# Reading a nanobody interface on a Devosia ACT domain protein

A leucine sits in a loop near the start of the target, an ACT domain-containing protein from an unclassified Devosia, of which this sequence may be one domain. The binder is a nanobody, and its starting design gathers several side chains around that leucine. All structures and binding effects described here are computed, and none is measured.

Target: MPADVVVSNNLSEKFTVIEVSGLDRTGLLHSLTREISDLNLTIGSAHIGTYGEKAVDVFYVTDLTGQKIASKPRQRKIHAALLDVFNPKPVEERAKAVNS

Starting nanobody: QVQLVESGGGLVQAGGSLRLSCTASGRTSSIIGMAWFRQAPGKEREFLATVMSFGGTTYYMDSVKGRFTISRDKGKNTVYLQMDSLKPEDTAVYYCTATLREPFGEQYWGQGTQVTVSS

Predicted structure:
């Protein structure tokens, strides 16, 4: 089941909307919300859904100043980081990346 | 790859109601959300409302909340904008949009439908 991330500024007046979908697993939501926090994003609201084995979560986010994420490089970073949650590195490598 | 056709625009007096429709065709299974925007002459295009494909979650611009309602039919290919308590300030071209399941939410636009609210 392929993972998918969409980052869009065209679905809300005030928020950048991020839809994340893929194979559900224990701790997935926690990993997603932790990564969003680590990306210096504030979650205004979220819709969390599970449809069989598939998780479909929609996050409405801003930066720390309450603004949409307009920067394309930042949008690309967000996209890549959240996609990686579905293909996590071994715990040892992840711990080193966080501490660097 | 997605085509959007709006309908239902027209002339209506202040205080009246109007229902816009938008039918999507093509790669509709790739749509993650559909939205309505409008543009009045000399103004920037503004967001009005969104309905998401999964869960049917809606979001509204604050100024239209309570007056406008976005909805979808069972087939997910048609969205509606019910506009109540219309004001002359609502006069604009209304656009339907669809955001696709692409990394950065590629958006497709209809050609628009005119709404004119007379006092």
């Amino acid at each position: 089941m392929p993972a998918d991330v969409v980052v869009s500024n065209n679905l809300s007046e005030k928020f950048t909307v991020i839809e994340v979908s893929g194979l559900d697993r224990t701790g997935l939501l926690h990993s997603l919300t932790r990564e969003i926090s680590d990306l210096n994003l504030t979650i205004g609201s979220a819709h969390i859904g599970t449809y069989g084995e598939k998780a479909v979560d929609v996050f409405y986010v801003t930066d720390l100043t309450g603004q949409k994420i307009a920067s394309k490089p930042r949008q690309r970073k967000i996209h890549a980081a959240l996609l990686d949650v579905f293909n996590p590195k071994p715990v040892e490598e992840r711990a080193k990346a966080v501490n660097s | 790859q997605v085509q959007l056709v709006e309908s239902g625009g027209g002339l209506v007096q202040a205080g009246g109601s109007l229902r816009l429709s938008c039918t999507a065709s093509g790669r509709t299974s790739s749509i993650i959300g559909m939205a309505w925007f409008r543009q009045a002459p000399g103004k920037e295009r503004e967001f009005l409302a969104t309905v998401m494909s999964f869960g049917g979650t809606t979001y509204y611009m604050d100024s239209v909340k309570g007056r406008f309602t976005i909805s979808r039919d069972k087939g997910k290919n048609t969205v509606y904008l019910q506009m109540d308590s219309l004001k002359p300030e609502d006069t604009a071209v209304y656009y339907c949009t669809a955001t696709l399941r692409e990394p950065f939410g590629e958006q497709y636009w209809g050609q628009g439908t005119q709404v004119t609210v007379s006092s």

Numbering runs sequentially along each chain and follows no antibody scheme. Every edit is to the binder, and each round builds on the best design so far.

## Round 1: I32R, T50P and F104I

I32 in CDR1 lies against target V6, L11 and E19. T50 in CDR2 touches target L11 and hydrogen-bonds to its backbone, while F104 in CDR3 rests on helix residues Q75, R76 and H79. What do I32R, T50P and F104I do together?

Predicted binding is weaker, and the starting design stays. No reliable pose emerges. Proline's lack of a hydroxyl is one possible cause, but any of the edits could be responsible.

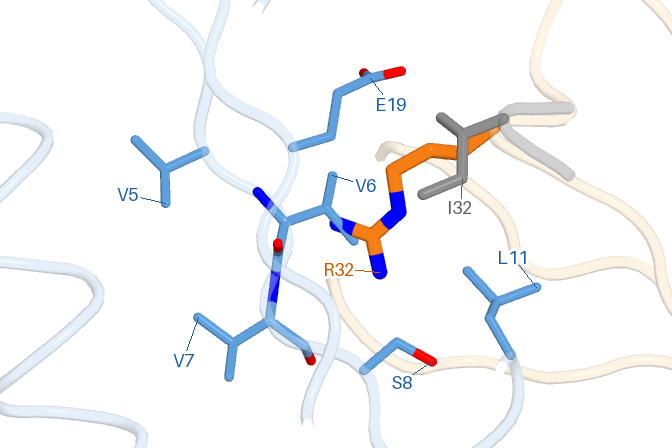
I32R laid onto the earlier pose near target V6, L11 and E19, with the old side chain gray, the new one orange and target residues blue. Dashes in these pictures mark polar contacts in a single prediction; a bond that most other predictions lack is treated as absent in the text.

## Round 2: G33A

G33 in CDR1 only grazes target L11. How does adding a methyl group with G33A affect the design?

The edit is predicted to be harmful and is dropped. The binder cannot be placed with confidence, so no contacts explain the result.

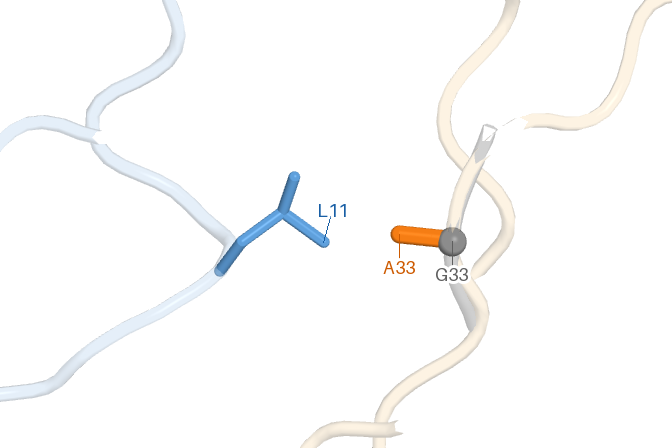
G33A laid onto the earlier pose beside target L11.

## Round 3: T50S and Q107Y

T50 hydrogen-bonds to the backbone of target L11, and Q107 in CDR3 leans on target N10. What follows from T50S and Q107Y?

Computed binding goes up sharply, and both edits are carried forward. S50 keeps the hydrogen bond and the L11 contact, while Y107 still meets N10. Serine may fit more easily without threonine's methyl, though the contacts do not show which edit matters.

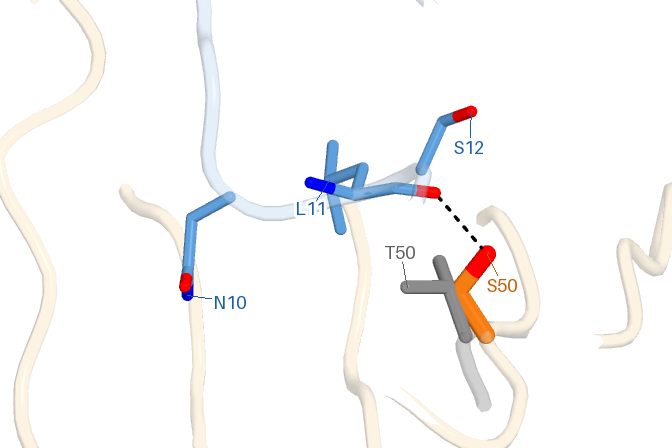
T50S with target N10, L11 and S12.

## Round 4: L100G, E102S and Y107Q

In CDR3, L100 brushes target V6, E102 brushes V5 and V6, and Y107 rests on N10. How does the design fare with L100G, E102S and Y107Q?

Predicted binding is stronger, and this becomes the best design so far. G100 and S102 remain marginal contacts, while the restored Q107 hydrogen-bonds to N10. That pairing of amides may help, as may removing a negative charge near the target's acidic D4.

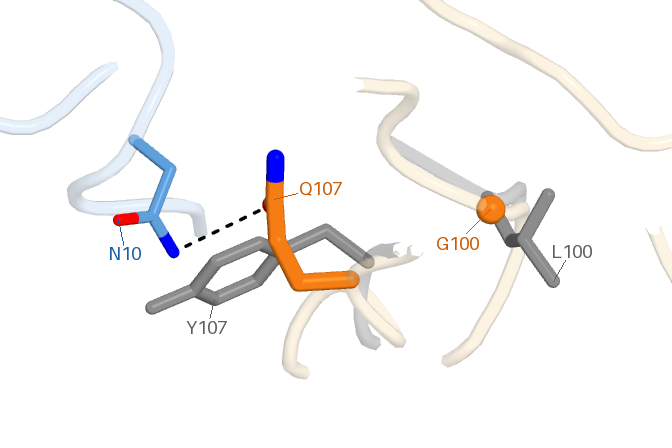
Y107Q and L100G, with target N10.

## Round 5: F54L and T99G

F54 in CDR2 lies on target Y51 and V56, and T99 in CDR3 touches L11. What happens when F54L and T99G shrink both?

The pair is predicted to be very harmful and is discarded. The pose is uncertain. Losing an aromatic ring and uncovering part of L11 are both plausible costs.

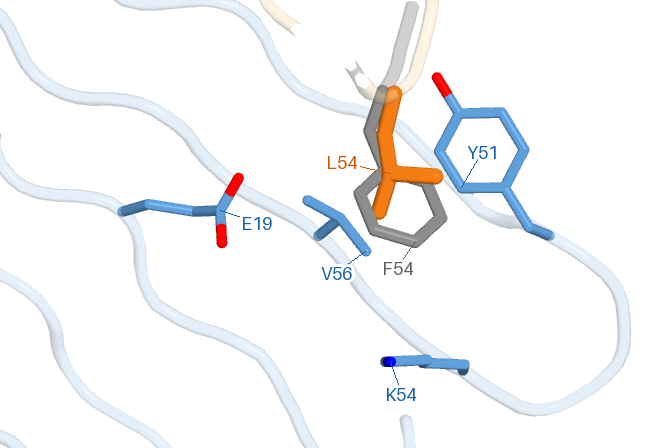
F54L near target E19, Y51, K54 and V56.

## Round 6: M34Q and Q107R

M34 in CDR1 hardly reaches target L11, and Q107 hydrogen-bonds to N10. Where do M34Q and Q107R take the design?

Computed binding goes down, so neither is kept. Q34 still skims L11 and R107 still bonds to N10, leaving the loss unexplained by contacts. Position 34 usually points into a nanobody's core, where glutamine may fit poorly.

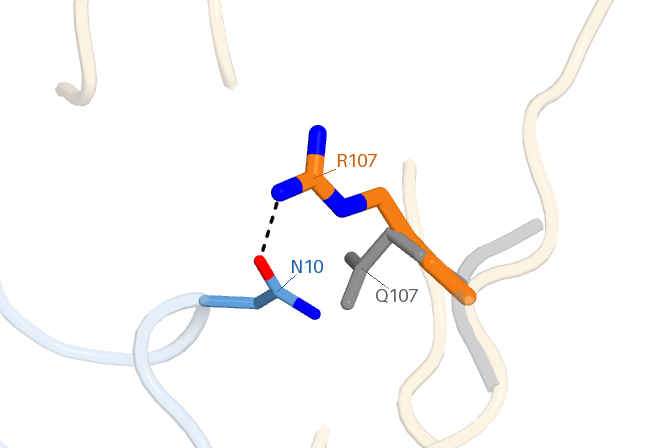
Q107R beside target N10.

## Round 7: S50Y and F54K

S50 bonds to the backbone of target L11, and F54 covers Y51 and V56. What is the effect of S50Y with F54K?

Predicted binding is much weaker, and both are set aside. There is no trustworthy pose. Tyrosine may crowd the L11 loop, and lysine may be a poor substitute for a ring on a hydrophobic patch.

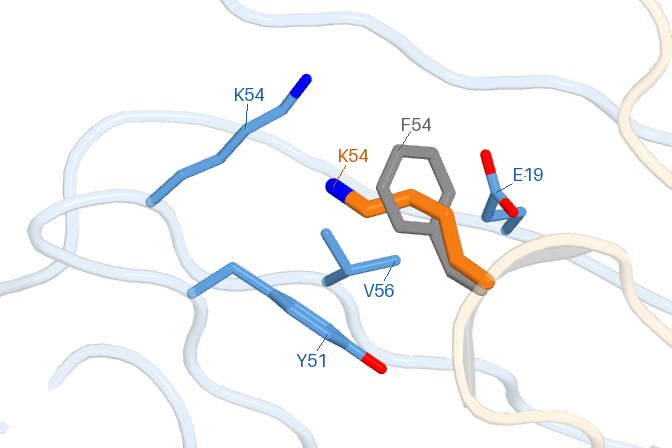
F54K laid onto the earlier pose near target E19, Y51, K54 and V56.

## Round 8: G33A

G33 still only grazes target L11, but the binder now carries S50, G100 and S102. What does G33A do in this setting?

Here it is predicted to be helpful, and it is kept. A33 settles against L11, while binder I32 loses contact with L11 and binder Y59 with E13. Since the same edit lowered predicted binding in round 2, its value depends on the other residues. Perhaps the smaller S50 leaves room for the methyl.

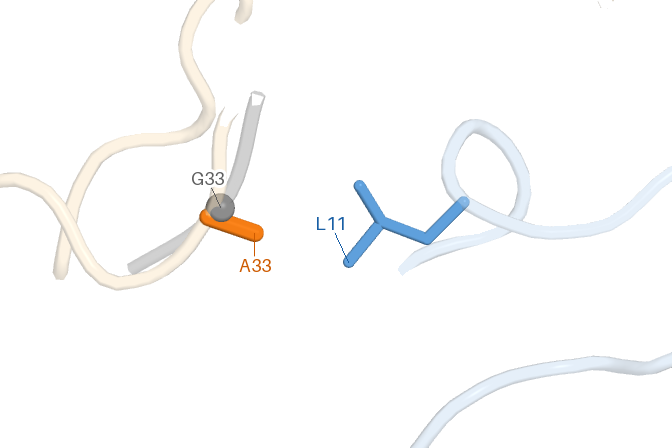
G33A beside target L11.

## Round 9: F104D and Q107S

F104 sits on target Q75, R76 and H79, and Q107 lies against N10. How do F104D and Q107S play out?

Computed binding falls steeply, and the pair is dropped. S107 hydrogen-bonds to N10, but D104 only skims V7, K72 and R76. Binder P103 loses its backbone hydrogen bond to V7, and binder T57 leaves Y60. Even near positive residues, aspartate seems unable to replace a broad ring.

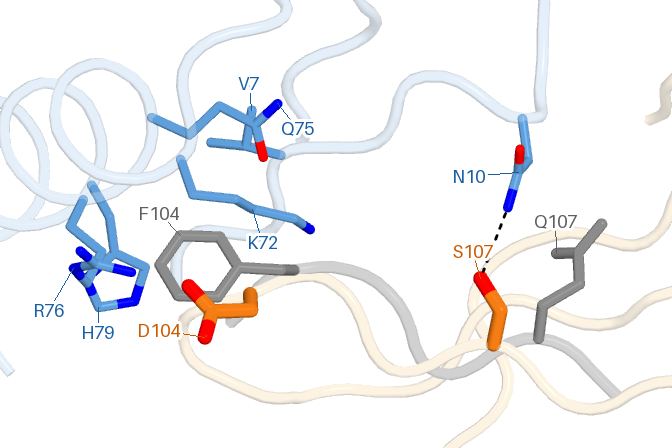
F104D and Q107S with target V7, N10, K72, Q75, R76 and H79.

## Round 10: G55I and Y59N

In CDR2, the backbone of G55 hydrogen-bonds to target Y51, and Y59 touches S12, F15 and Y60. What comes of G55I and Y59N?

Predicted binding is stronger, and both are carried forward. I55 reaches target H47, I48 and V58. N59 gives up F15, stays against Y60 and hydrogen-bonds to S12, while binder M52 gains contact with V17. Fuller coverage of the target's strands and the new polar bond may each contribute.

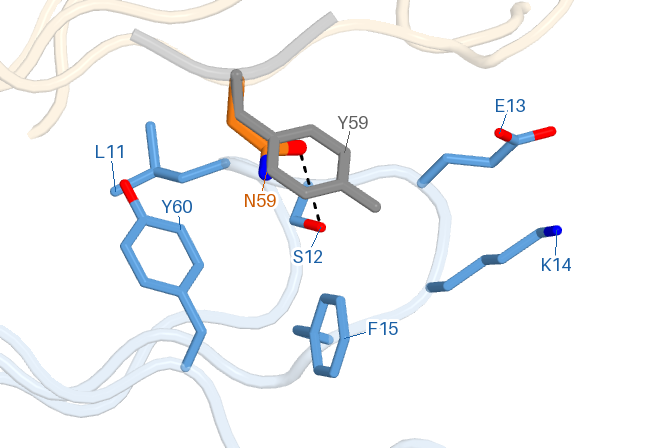
Y59N with target S12, F15, Y60 and neighboring residues.

## Round 11: I32L, T99Y and P103K

I32 touches target V6 and E19, and T99 touches L11. P103 in CDR3 rests on H79 and forms a backbone-to-backbone hydrogen bond with V7. What do I32L, T99Y and P103K change?

Together they are predicted to be very harmful, and none is retained. L32 keeps the old contacts, but Y99 trades L11 for S8 and a bond to the V7 backbone. K103 finds no steady partner, and binder F104 loses H79. Proline's rigidity may have held CDR3 in shape, or tyrosine may displace the loop.

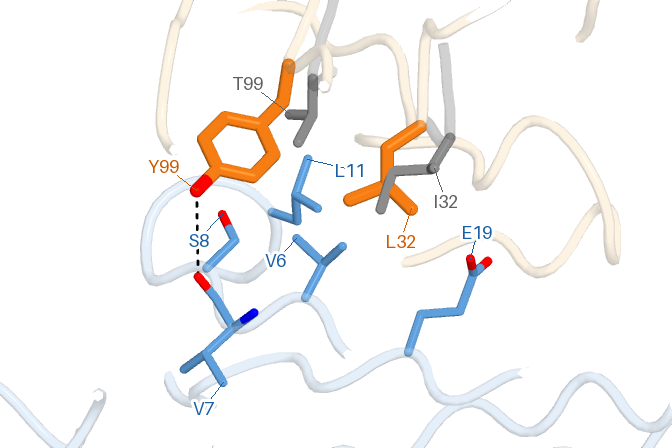
T99Y and I32L with target V6, V7, S8, L11 and E19.

## Round 12: S53W and I55G

S53 in CDR2 has no steady target contact, whereas I55 meets H47, I48 and V58. What results from S53W and I55G?

The pair is predicted to be harmless but brings no clear gain, so the best design so far stands. W53 also has no steady partner, and G55 merely brushes Y51. The isoleucine's contacts may matter less than they appear to, unless tryptophan compensates indirectly.

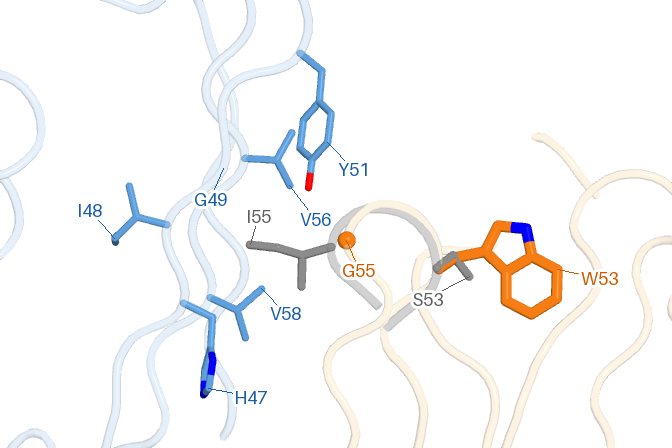
I55G and S53W, with target H47, I48, Y51 and V58.

## Round 13: A35L and T99Y

A35 in CDR1 lightly touches target N10 and L11, and T99 lies against L11. What happens when A35L and T99Y enlarge both?

Computed binding goes far down, and the edits are discarded. No dependable pose is found. Crowding around L11 is a reasonable guess, consistent with Y99 losing that contact in round 11.

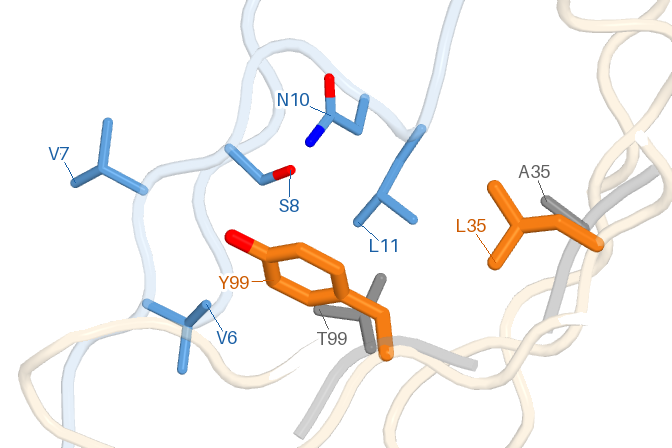
T99Y and A35L near target V7, S8, N10 and L11.

## Round 14: I55G and G105F

I55 contacts target H47, I48 and V58, while G105 in CDR3 skims V6 and V7. How does I55G fare alongside G105F?

Predicted binding is much weaker, so neither is kept. G55 only grazes Y51, and binder M52 loses V17. F105 lies on V6 and V7, but binder R101 loses its salt bridge to E19 and P103 its backbone bond to V7. Given round 12, the new ring is the likelier cause, perhaps by shifting CDR3.

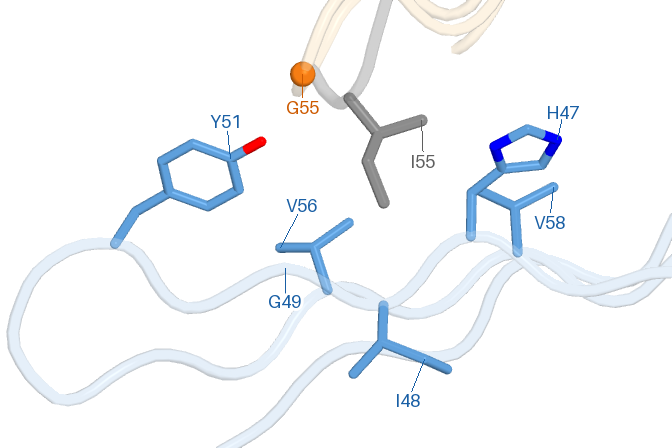
I55G with target H47, I48, Y51 and V58.

## Round 15: N59H and S102V

N59 bonds to target S12 and touches Y60, while S102 brushes V5 and V6. What do N59H and S102V bring?

They are predicted to be harmful and are dropped. H59 keeps those contacts and adds F15, and V102 remains peripheral. The contacts do not account for the decline.

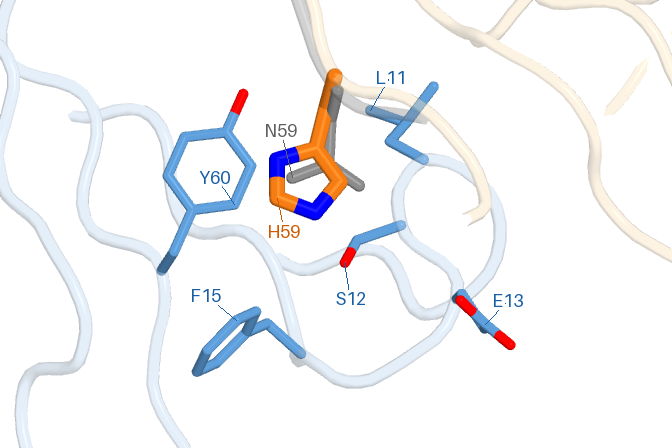
N59H with target S12, F15, Y60 and neighboring residues.

## Round 16: R101Q

R101 in CDR3 lies against target D4 and forms salt bridges with D4 and E19. What does R101Q do alone?

Computed binding drops sharply, and arginine stays. The variant has no convincing pose. Glutamine is shorter and neutral, so the likely cause is the loss of charge pairing with the acidic patch.

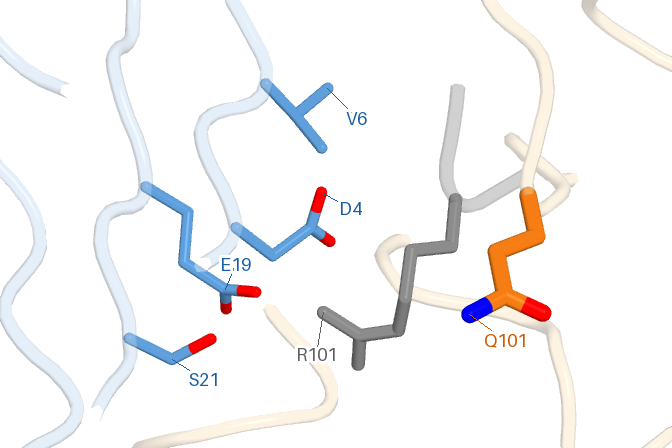
R101Q laid onto the earlier pose near target D4, V6, E19 and S21.

## Round 17: I55G, N59Y and S102E

I55 touches target H47, I48 and V58, N59 bonds to S12, and S102 skims V5 and V6. What follows when I55G, N59Y and S102E restore the starting residues?

Predicted binding is far weaker, and the edits are not kept. G55 only brushes Y51, and E102 only V6. Y59 retains the S12 bond and regains F15, but binder M52 loses V17 and T57 loses Y60. Looser CDR2 packing and the returning negative charge may both contribute.

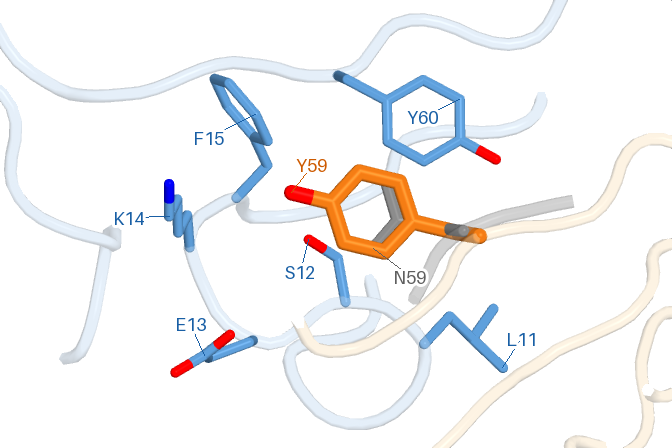
N59Y with target S12, F15, Y60 and neighboring residues.

## The resulting design

The overall best comes from round 10 and carries G33A, T50S, G55I, Y59N, L100G and E102S. Its interface is modelled with confidence, and its predicted binding is much stronger than that of the starting design.

Final nanobody: QVQLVESGGGLVQAGGSLRLSCTASGRTSSIIAMAWFRQAPGKEREFLASVMSFIGTTNYMDSVKGRFTISRDKGKNTVYLQMDSLKPEDTAVYYCTATGRSPFGEQYWGQGTQVTVSS

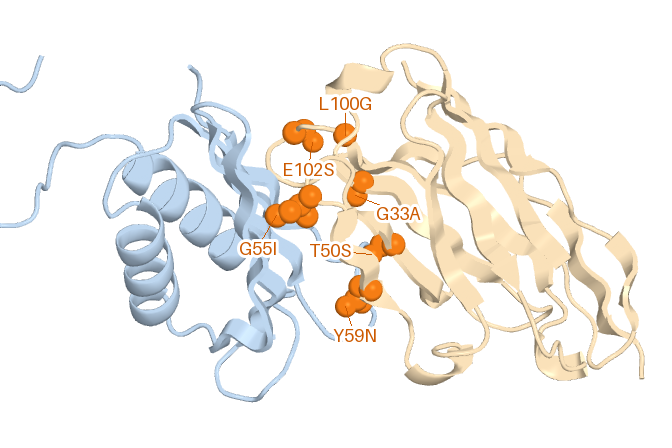
The final complex, with the target pale blue, the binder pale orange and side chains that differ from the start as orange spheres.

## What this target wants from a binder

The predictions favor a snug pocket for target L11, with small binder residues A33, S50 and T99 alongside F47 and M52. Alanine at 33 is favored only in the later background. Around the same target loop they favor polar partners: Q107 for N10, N59 for S12 and D62 for K14.

The clearest single preference is for binder R101 opposite target D4 and E19. The favored designs also keep aromatic F54 by target Y51 and V56, aromatic F104 on the helix, and P103 bonded to the V7 backbone. I55 adds hydrophobic coverage, though its own benefit is uncertain.

The predictions argue against removing the charge at 101. More tentatively, because these edits came in combinations, they disfavor bulk at 35, 50, 99 or 105, loss of the rings at 54 and 104, and replacement of P103 or S102.